# Side-chain swaps in a minibinder against a halobacterial CBS domain-containing protein

The target was a CBS domain-containing protein from Halobacteria.

Target sequence: MPVGDLATEDVVTVDPSTTIKEIAQQFSSEGVGSVVVVEDGEPRGIVTDREIALAVGEHDDISEMTAEDVMAENPETINQNEEGFAVAKKLGEAKVRRLPVVDDDGKLVGIVTLDDVVATVGEEMTSIADVIESQSPGYSA

Starting 84-residue minibinder: SNYFLKDDEEGQEYFVDFMNAFVRVVEAYKNGASEEELSKAAADFREAFEKLKPYLSEEFVEKIIKALRKIFGDEEFVKRLLGQ

Predicted structure:
């Protein structure tokens, strides 16, 4: 299954100048624990409640701090046309719980998690086997 | 429909390991690897699946087994993968 079909399209986003107070308010109002920082349609970073908590512990005054001040920069991403089985590998390699999904122009189109892949595991296993078989000239056991 | 009983970093690592072990089994099986290579891939898959199982519901484990039977079409080979 293409990643674009697994992903949640209604991802919560902010721009780099959004204050961490506004982000925390969005965590509450949207019921989320993270936001994607987007500039010109492209993911630039991710802010979670962890980044905000670390900022509170590290700075005397956070009132003017913004997404770009605290974000985890240059997040690993996945293209919407990649297969869902690639998500698990990228999550494990990057040691992250979610991946921004992008189109061929690098524009954000969604977010995908391990739970999305788990829900479709049988289909992903079938897709893996089909890809490997298409690359193997004619052998069968 | 939440099949994952425990959503933590350890369970995620085991799922990644399981998927990688599955890829290796399919490669060995479909490409006609030596019996030694196929047996190693099957043993590695079995170990990875056993480590993952405590994080999965019974329904989810059944889905995986059903997928294995469909993919390989060889009940004796599927039994090797499951340690049966």
């Amino acid at each position: 299954m293409p990643v674009g079909d697994l992903a949640t399209e209604d991802v919560v986003t902010v721009d780099p100048s959004t204050t961490i107070k506004e982000i925390a308010q969005q965590f509450s109002s949207e019921g989320v624990g993270s936001v994607v920082v987007v500039e010109d349609g492209e993911p630039r970073g991710i802010v979670t409640d962890r980044e905000i908590a670390l900022a509170v512990g590290e700075h005397d005054d956070i009132s003017e701090m913004t997404a770009e001040d605290v974000m985890a920069e240059n997040p690993e991403t996945i293209n919407q046309n990649e297969e869902g089985f690639a998500v698990a590998k990228k999550l494990g390699e990057a040691k992250v719980r979610r991946l921004p999904v992008v189109d061929d122009d690098g524009k954000l189109v969604g977010i995908v998690t391990l739970d999305d892949v788990v829900a479709t595991v049988g289909e992903e296993m079938t897709s893996i086997a089909d890809v490997i078989e298409s690359q193997s000239p004619g052998y069968s056991a | 429909s939440n099949y994952f009983l425990k959503d933590d970093e350890e369970g995620q690592e085991y799922f990644v390991d399981f998927m990688n072990a599955f890829v290796r089994v399919v490669e060995a099986y479909k490409n006609g690897a030596s019996e030694e290579e196929l047996s190693k891939a099957a043993a590695d898959f079995r170990e990875a699946f056993e480590k993952l199982k405590p994080y999965l519901s019974e329904e989810f484990v059944e889905k995986i087994i059903k997928a294995l039977r469909k993919i390989f079409g060889d009940e004796e080979f599927v039994k090797r993968l499951l340690g049966q």

Nothing here was measured; every structure and outcome is a computational prediction.

## F4Y, Q12L, V23T and K30F

With F4Y, Q12L, V23T and K30F in the binder, predicted affinity was higher, and this design became the parent sequence for further swaps. The pose shifted. In the binder's N-terminal loop, F4 had touched target V118, whereas Y4 lay against target T48, R50 and E51 and hydrogen-bonded to E51. Neighboring Y3 gained target I46, T48 and V96.

In binder helix 1, L12 added target L91 to the existing L114 contact, T23 stayed on target I128, and F30 replaced a salt bridge to target E133 with packing. This design alone could not apportion the gain.

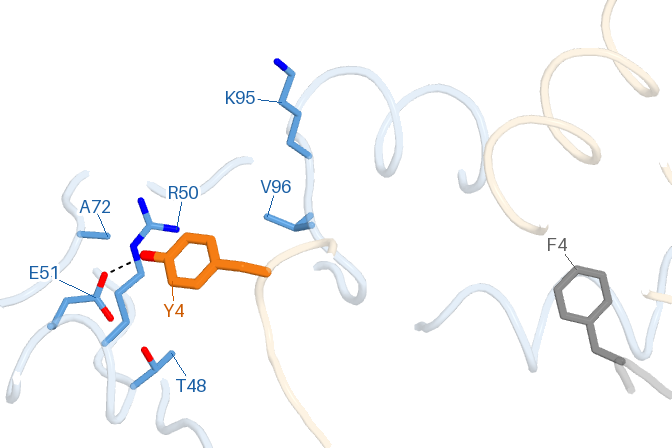
F4Y with target T48, R50, E51, A72, K95 and V96, the old binder overlaid on the new pose (old side chain gray, new orange, target residues blue). Only one of the repeated predictions is pictured each time, with dashes for its possible hydrogen bonds; the text follows the consensus of the predictions, so the two can differ.

## L5I

The loop swap L5I was expected to reduce affinity and was dropped. L5 had rested against target K95, V96 and R97, with a backbone hydrogen bond to K95. I5 held no steady contact, and binder Y4 lost target T48 and its bond to E51. Isoleucine branches closer to the backbone, which may have disturbed the loop's fit.

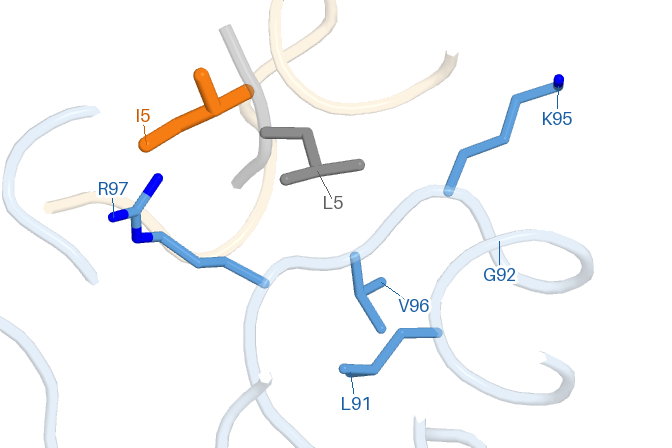
L5I beside target L91, G92, K95, V96 and R97.

## L68F

L68F, in binder helix 3, was predicted to be severely damaging and was discarded. L68 had contacted target M125, but the variant could not be placed reliably on the target. A rigid ring may have been too bulky for the space leucine filled.

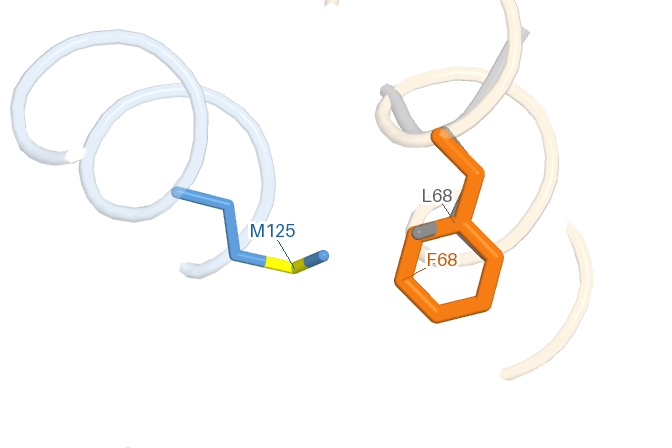
L68F beside target M125.

## Y4T, L5Q, F18V and T23N

Combining Y4T, L5Q, F18V and T23N gave much lower predicted affinity, so the parent sequence stood. No dependable complex emerged. The swaps removed the binder's rings beside target E51 and M125 and put polar amides beside hydrophobic target V96 and I128. Any of these could have weakened the packing.

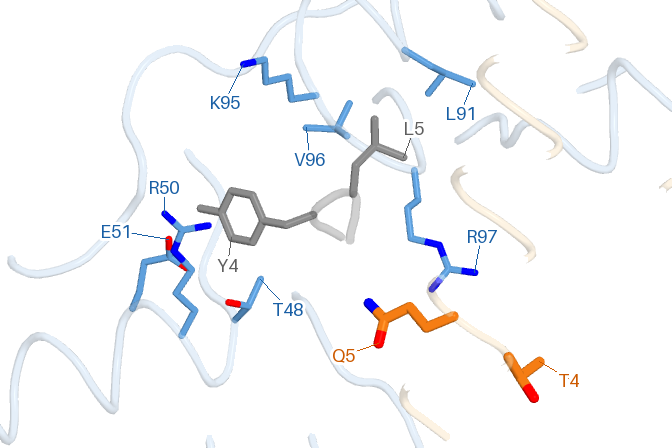
Y4T and L5Q overlaid on the earlier pose, with target T48, R50, E51, L91 and K95 to R97.

## V16L, N20Q, V26Q and K63F

The design carrying V16L, N20Q, V26Q and K63F was expected to reduce affinity sharply and was set aside. Its binding mode was uncertain. In the parent sequence, V16 met target A88, V26 met target A129 and I132, K63 grazed target A119 and G122, and N20 had no stable partner. Crowding where the valines had faced small alanines was one possible cause.

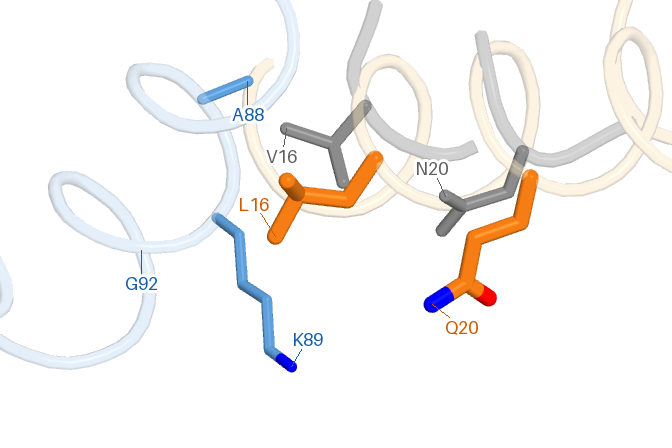
V16L and N20Q near target A88, K89 and G92.

## Y3I

Y3I was predicted to be tolerated, with no clear gain, and was not adopted. Binder Y3 had contacted target I46, T48, V96 and R98 and formed a backbone hydrogen bond with R97. I3 kept none of this, and binder Y4 lost target T48, R50 and its bond to E51. The contacts did not explain why such losses cost so little.

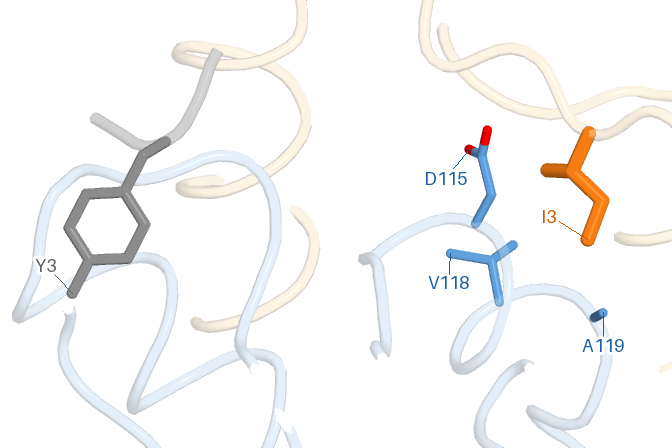
Y3I with target D115, V118 and A119, the old binder overlaid on the new pose.

## Y4F

Predicted affinity was lower after the reversion Y4F, so tyrosine stayed. Without its hydroxyl, the ring left target T48, R50 and E51 for hydrophobic L114 and V118, and binder Y3 returned to target A119, much as in the starting design. The hydroxyl probably favored the loop's position by the polar patch, although Y3I had shown that the E51 bond could be lost without a predicted penalty.

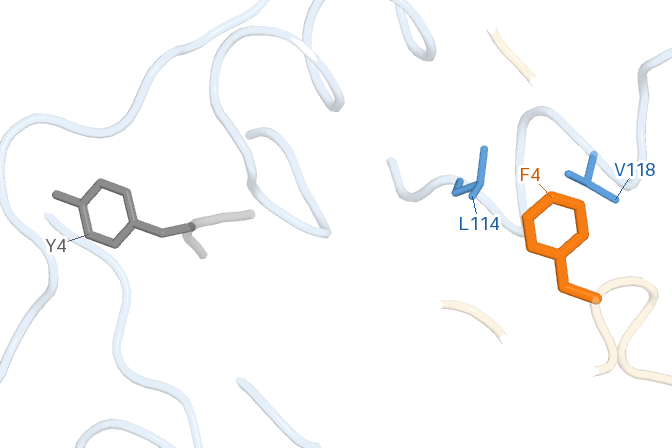
Y4F with target L114 and V118, the old binder overlaid on the new pose.

## E9D, T23I, V26A and E36K

Together, E9D, T23I, V26A and E36K left predicted affinity about level, and the parent sequence was retained. D9 preserved the salt bridge to target R97, and I23 still met target I128. The smaller A26 kept target I132 but lost A129, while position 36 in binder helix 2 remained without a steady contact. Binder F30 and N31 gained target I132 and P137, respectively. Gains and losses may have cancelled.

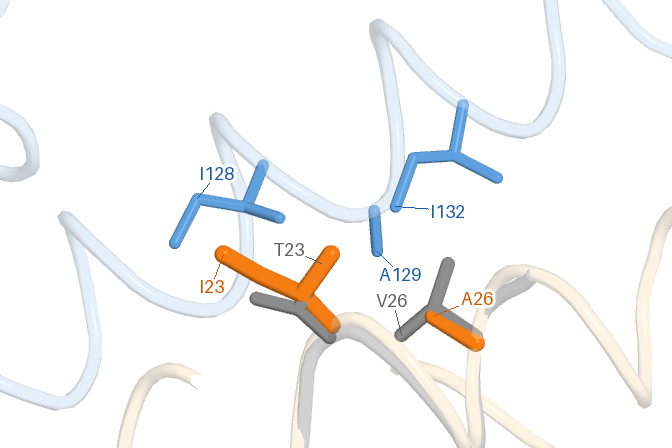
T23I and V26A beside target I128, A129 and I132.

## T23L

T23L was predicted to be damaging and was not kept. L23 contacted target F85 instead of I128. Binder M19 and F22 also picked up F85, while binder F60 lost target A119. Valine, threonine and isoleucine had all met I128 from this position, suggesting that branching at the beta carbon suited the site better than leucine's shape.

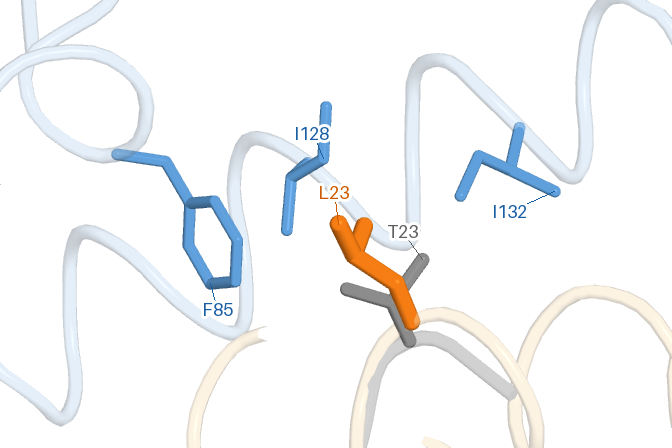
T23L with target F85, I128 and I132.

## S1A, L12K, E27R and I71H

Predicted affinity was far lower with S1A, L12K, E27R and I71H, and the design, which had no trustworthy pose, was rejected. Binder S1 had only brushed target G33, and E27 had lain against target I132. Likelier causes, though neither was isolated, were the charge replacing L12 beside target L91 and L114, and the polar ring replacing I71 beside target M125, T126 and A129.

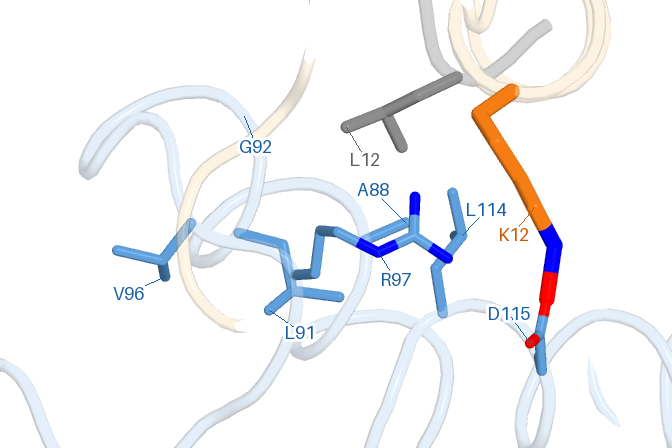
L12K among target A88, L91, G92, V96, R97, L114 and D115.

## T23D

On its own, T23D was expected to reduce affinity greatly, and threonine was retained. Binder T23 had touched target I128, whereas the variant found no convincing placement. Burying a carboxylate against that hydrophobic side chain would probably cost much more than burying neutral threonine.

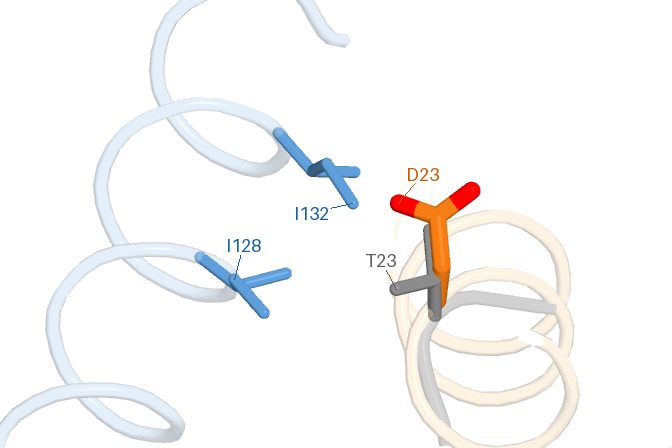
T23D overlaid on the earlier pose, with target I128 and I132.

## E9D

E9D alone was predicted to be advantageous and entered the parent sequence. Both glutamate and aspartate formed a salt bridge from the binder's loop to target R97, so the contacts did not account for the gain. The shorter side chain may have given up less flexibility in pairing. Its companions in the earlier combined design had apparently masked the benefit.

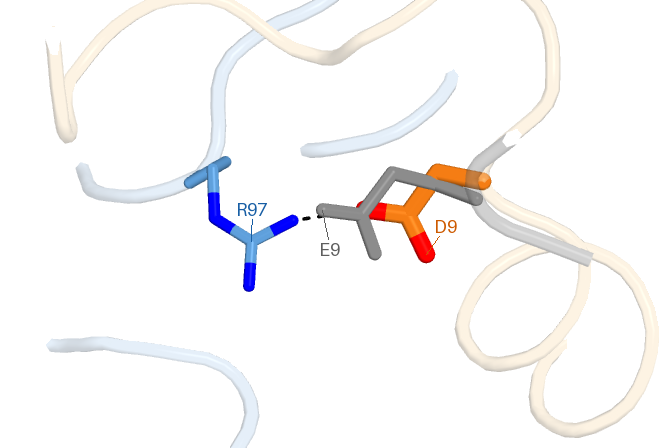
E9D beside target R97.

## Y4M, L5A, K63R and I71F

Against the updated parent sequence, Y4M, L5A, K63R and I71F gave much lower predicted affinity, and none was carried forward. The complex could not be modelled with confidence. The swaps altered loop residues that had hydrogen-bonded to target E51 and K95. In helix 3, they enlarged K63, which had bonded to the backbone of target A119, and I71, which had covered target M125, T126 and A129. Either region could have been responsible.

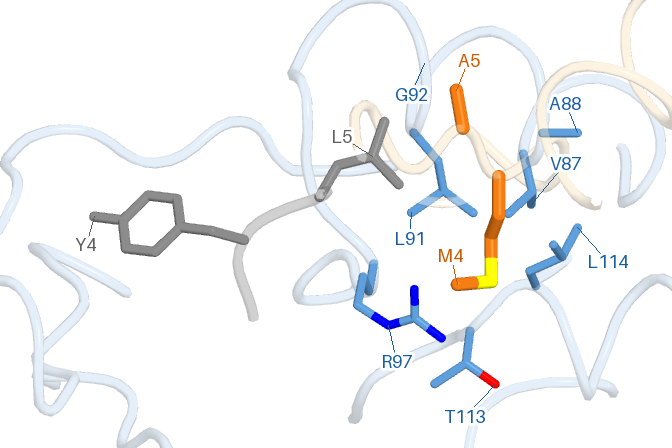
Y4M and L5A overlaid on the earlier pose, with target V87, A88, L91, G92, R97, T113 and L114.

## I64L

The helix 3 swap I64L was predicted to be highly damaging and was discarded. I64 had sat against target V121 and M125, and no reliable pose remained with leucine. Because the two residues match in size and are similarly hydrophobic, side-chain shape probably mattered here.

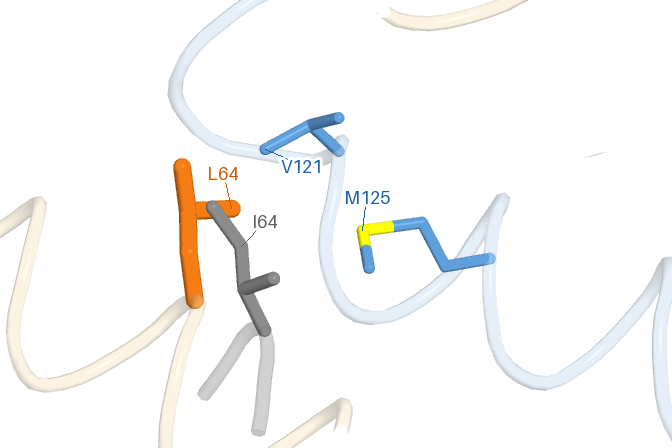
I64L beside target V121 and M125.

## Y4M

As a single swap, Y4M lowered predicted affinity and was not retained. Like phenylalanine, methionine lay against target L114 and V118 instead of T48, R50 and E51. It made a backbone hydrogen bond to target D115, and binder D7 gained one to target R97. However, binder S1 lost target T48, and N2 lost its bonds to target S34 and R98. A purely hydrophobic residue again seemed to draw the loop into a less favorable arrangement.

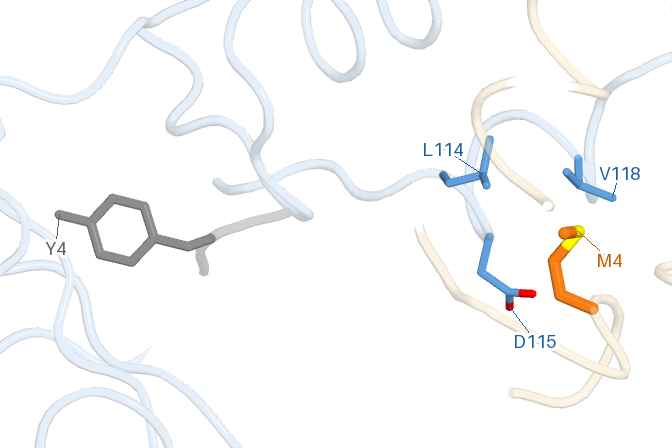
Y4M with target L114, D115 and V118, the old binder overlaid on the new pose.

## F60I

F60I, in binder helix 3, was expected to enhance affinity and joined the parent sequence. F60 had touched target V118 and A119, whereas I60 touched only V118. Added contact therefore did not explain the gain; a compact aliphatic side chain may simply have fitted the target helix more easily.

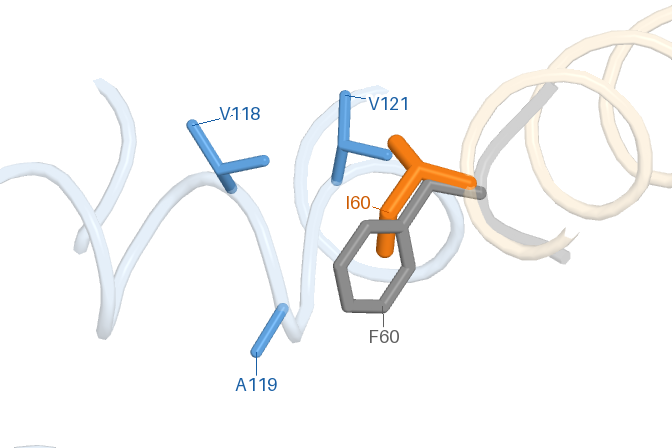
F60I beside target V118, A119 and V121.

## V26A

Predicted affinity was essentially unchanged by V26A, and valine stayed. V26 had contacted target A129 and I132, while A26 only skimmed I132. Binder F30 gained contact with I132, which may have compensated for the smaller side chain.

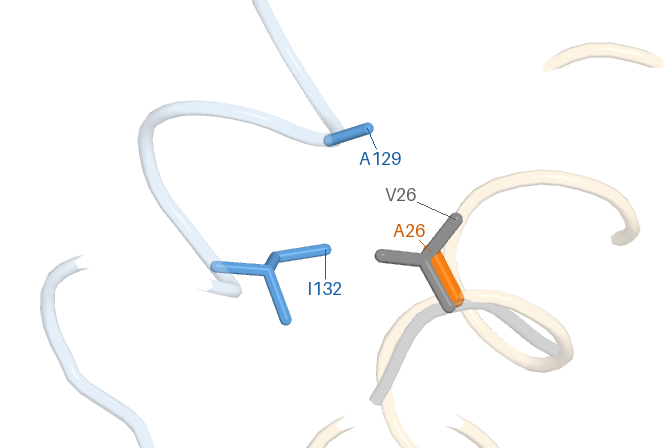
V26A beside target A129 and I132.

## S1A, V16A, F22V and I64F

The combination of S1A, V16A, F22V and I64F was expected to reduce affinity by a wide margin and was dropped. A1 lost target T48, A16 lost target A88, and V22 met target V121 and M125 instead of M125 and I128. F64 kept the same partners as isoleucine. Binder M19, V26 and F30 gained contacts, but F15 lost target V121 and N2 lost its bond to target S34. Shrinking side chains on helix 1 while enlarging one on helix 3 may have distorted their shared binding face.

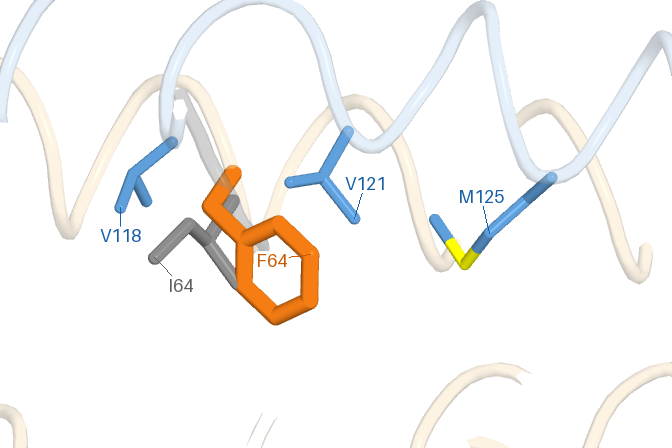
I64F with target V118, V121 and M125, the old binder overlaid on the new pose.

## E59V

E59V was predicted to be neutral, leaving the parent sequence as it was. Neither side chain at this helix 3 position made steady contact with the target, consistent with the lack of effect.

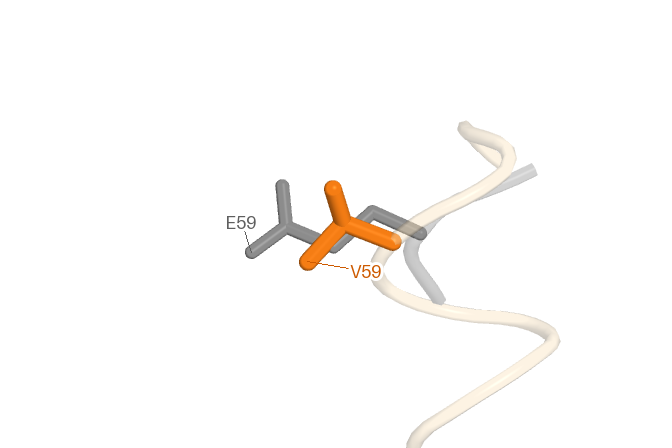
E59V, with no target residue near enough to draw.

## The final design and what the predictions favor

The best design carried F4Y, E9D, Q12L, V23T, K30F and F60I. Its predicted affinity was far higher than that of the starting binder, and its interface was modelled with confidence.

Final sequence: SNYYLKDDDEGLEYFVDFMNAFTRVVEAYFNGASEEELSKAAADFREAFEKLKPYLSEEIVEKIIKALRKIFGDEEFVKRLLGQ

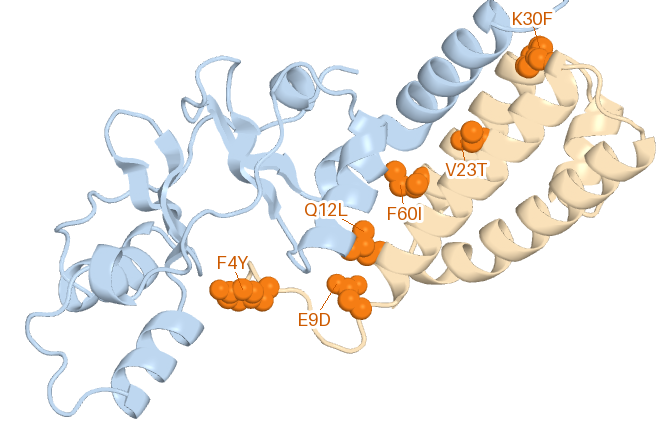
The final complex, with the target pale blue, the binder pale orange and side chains that differ from the start as orange spheres.

The predictions favor a largely hydrophobic face along the target's helical stretch from L114 to E133. Binder helix 1 supplies L12, F15, F18, M19 and F22, with V16 on nearby target A88, and helix 3 supplies I60, I64, A67, L68 and I71. Many of these converge on target M125. Shape matters as well as hydrophobicity: isoleucine is preferred at binder positions 60 and 64, leucine at 68, and an uncharged, beta-branched residue at 23.

In the binder's loop, the predictions favor tyrosine at 4 beside target E51, leucine at 5 along target K95 to R97, and aspartate at 9 opposite target R97. Binder positions 3, 26 and 59 allow some latitude. The choices to avoid are phenylalanine or methionine at 4, isoleucine at 5 and leucine at 23, and above all aspartate at 23, leucine at 64 and phenylalanine at 68.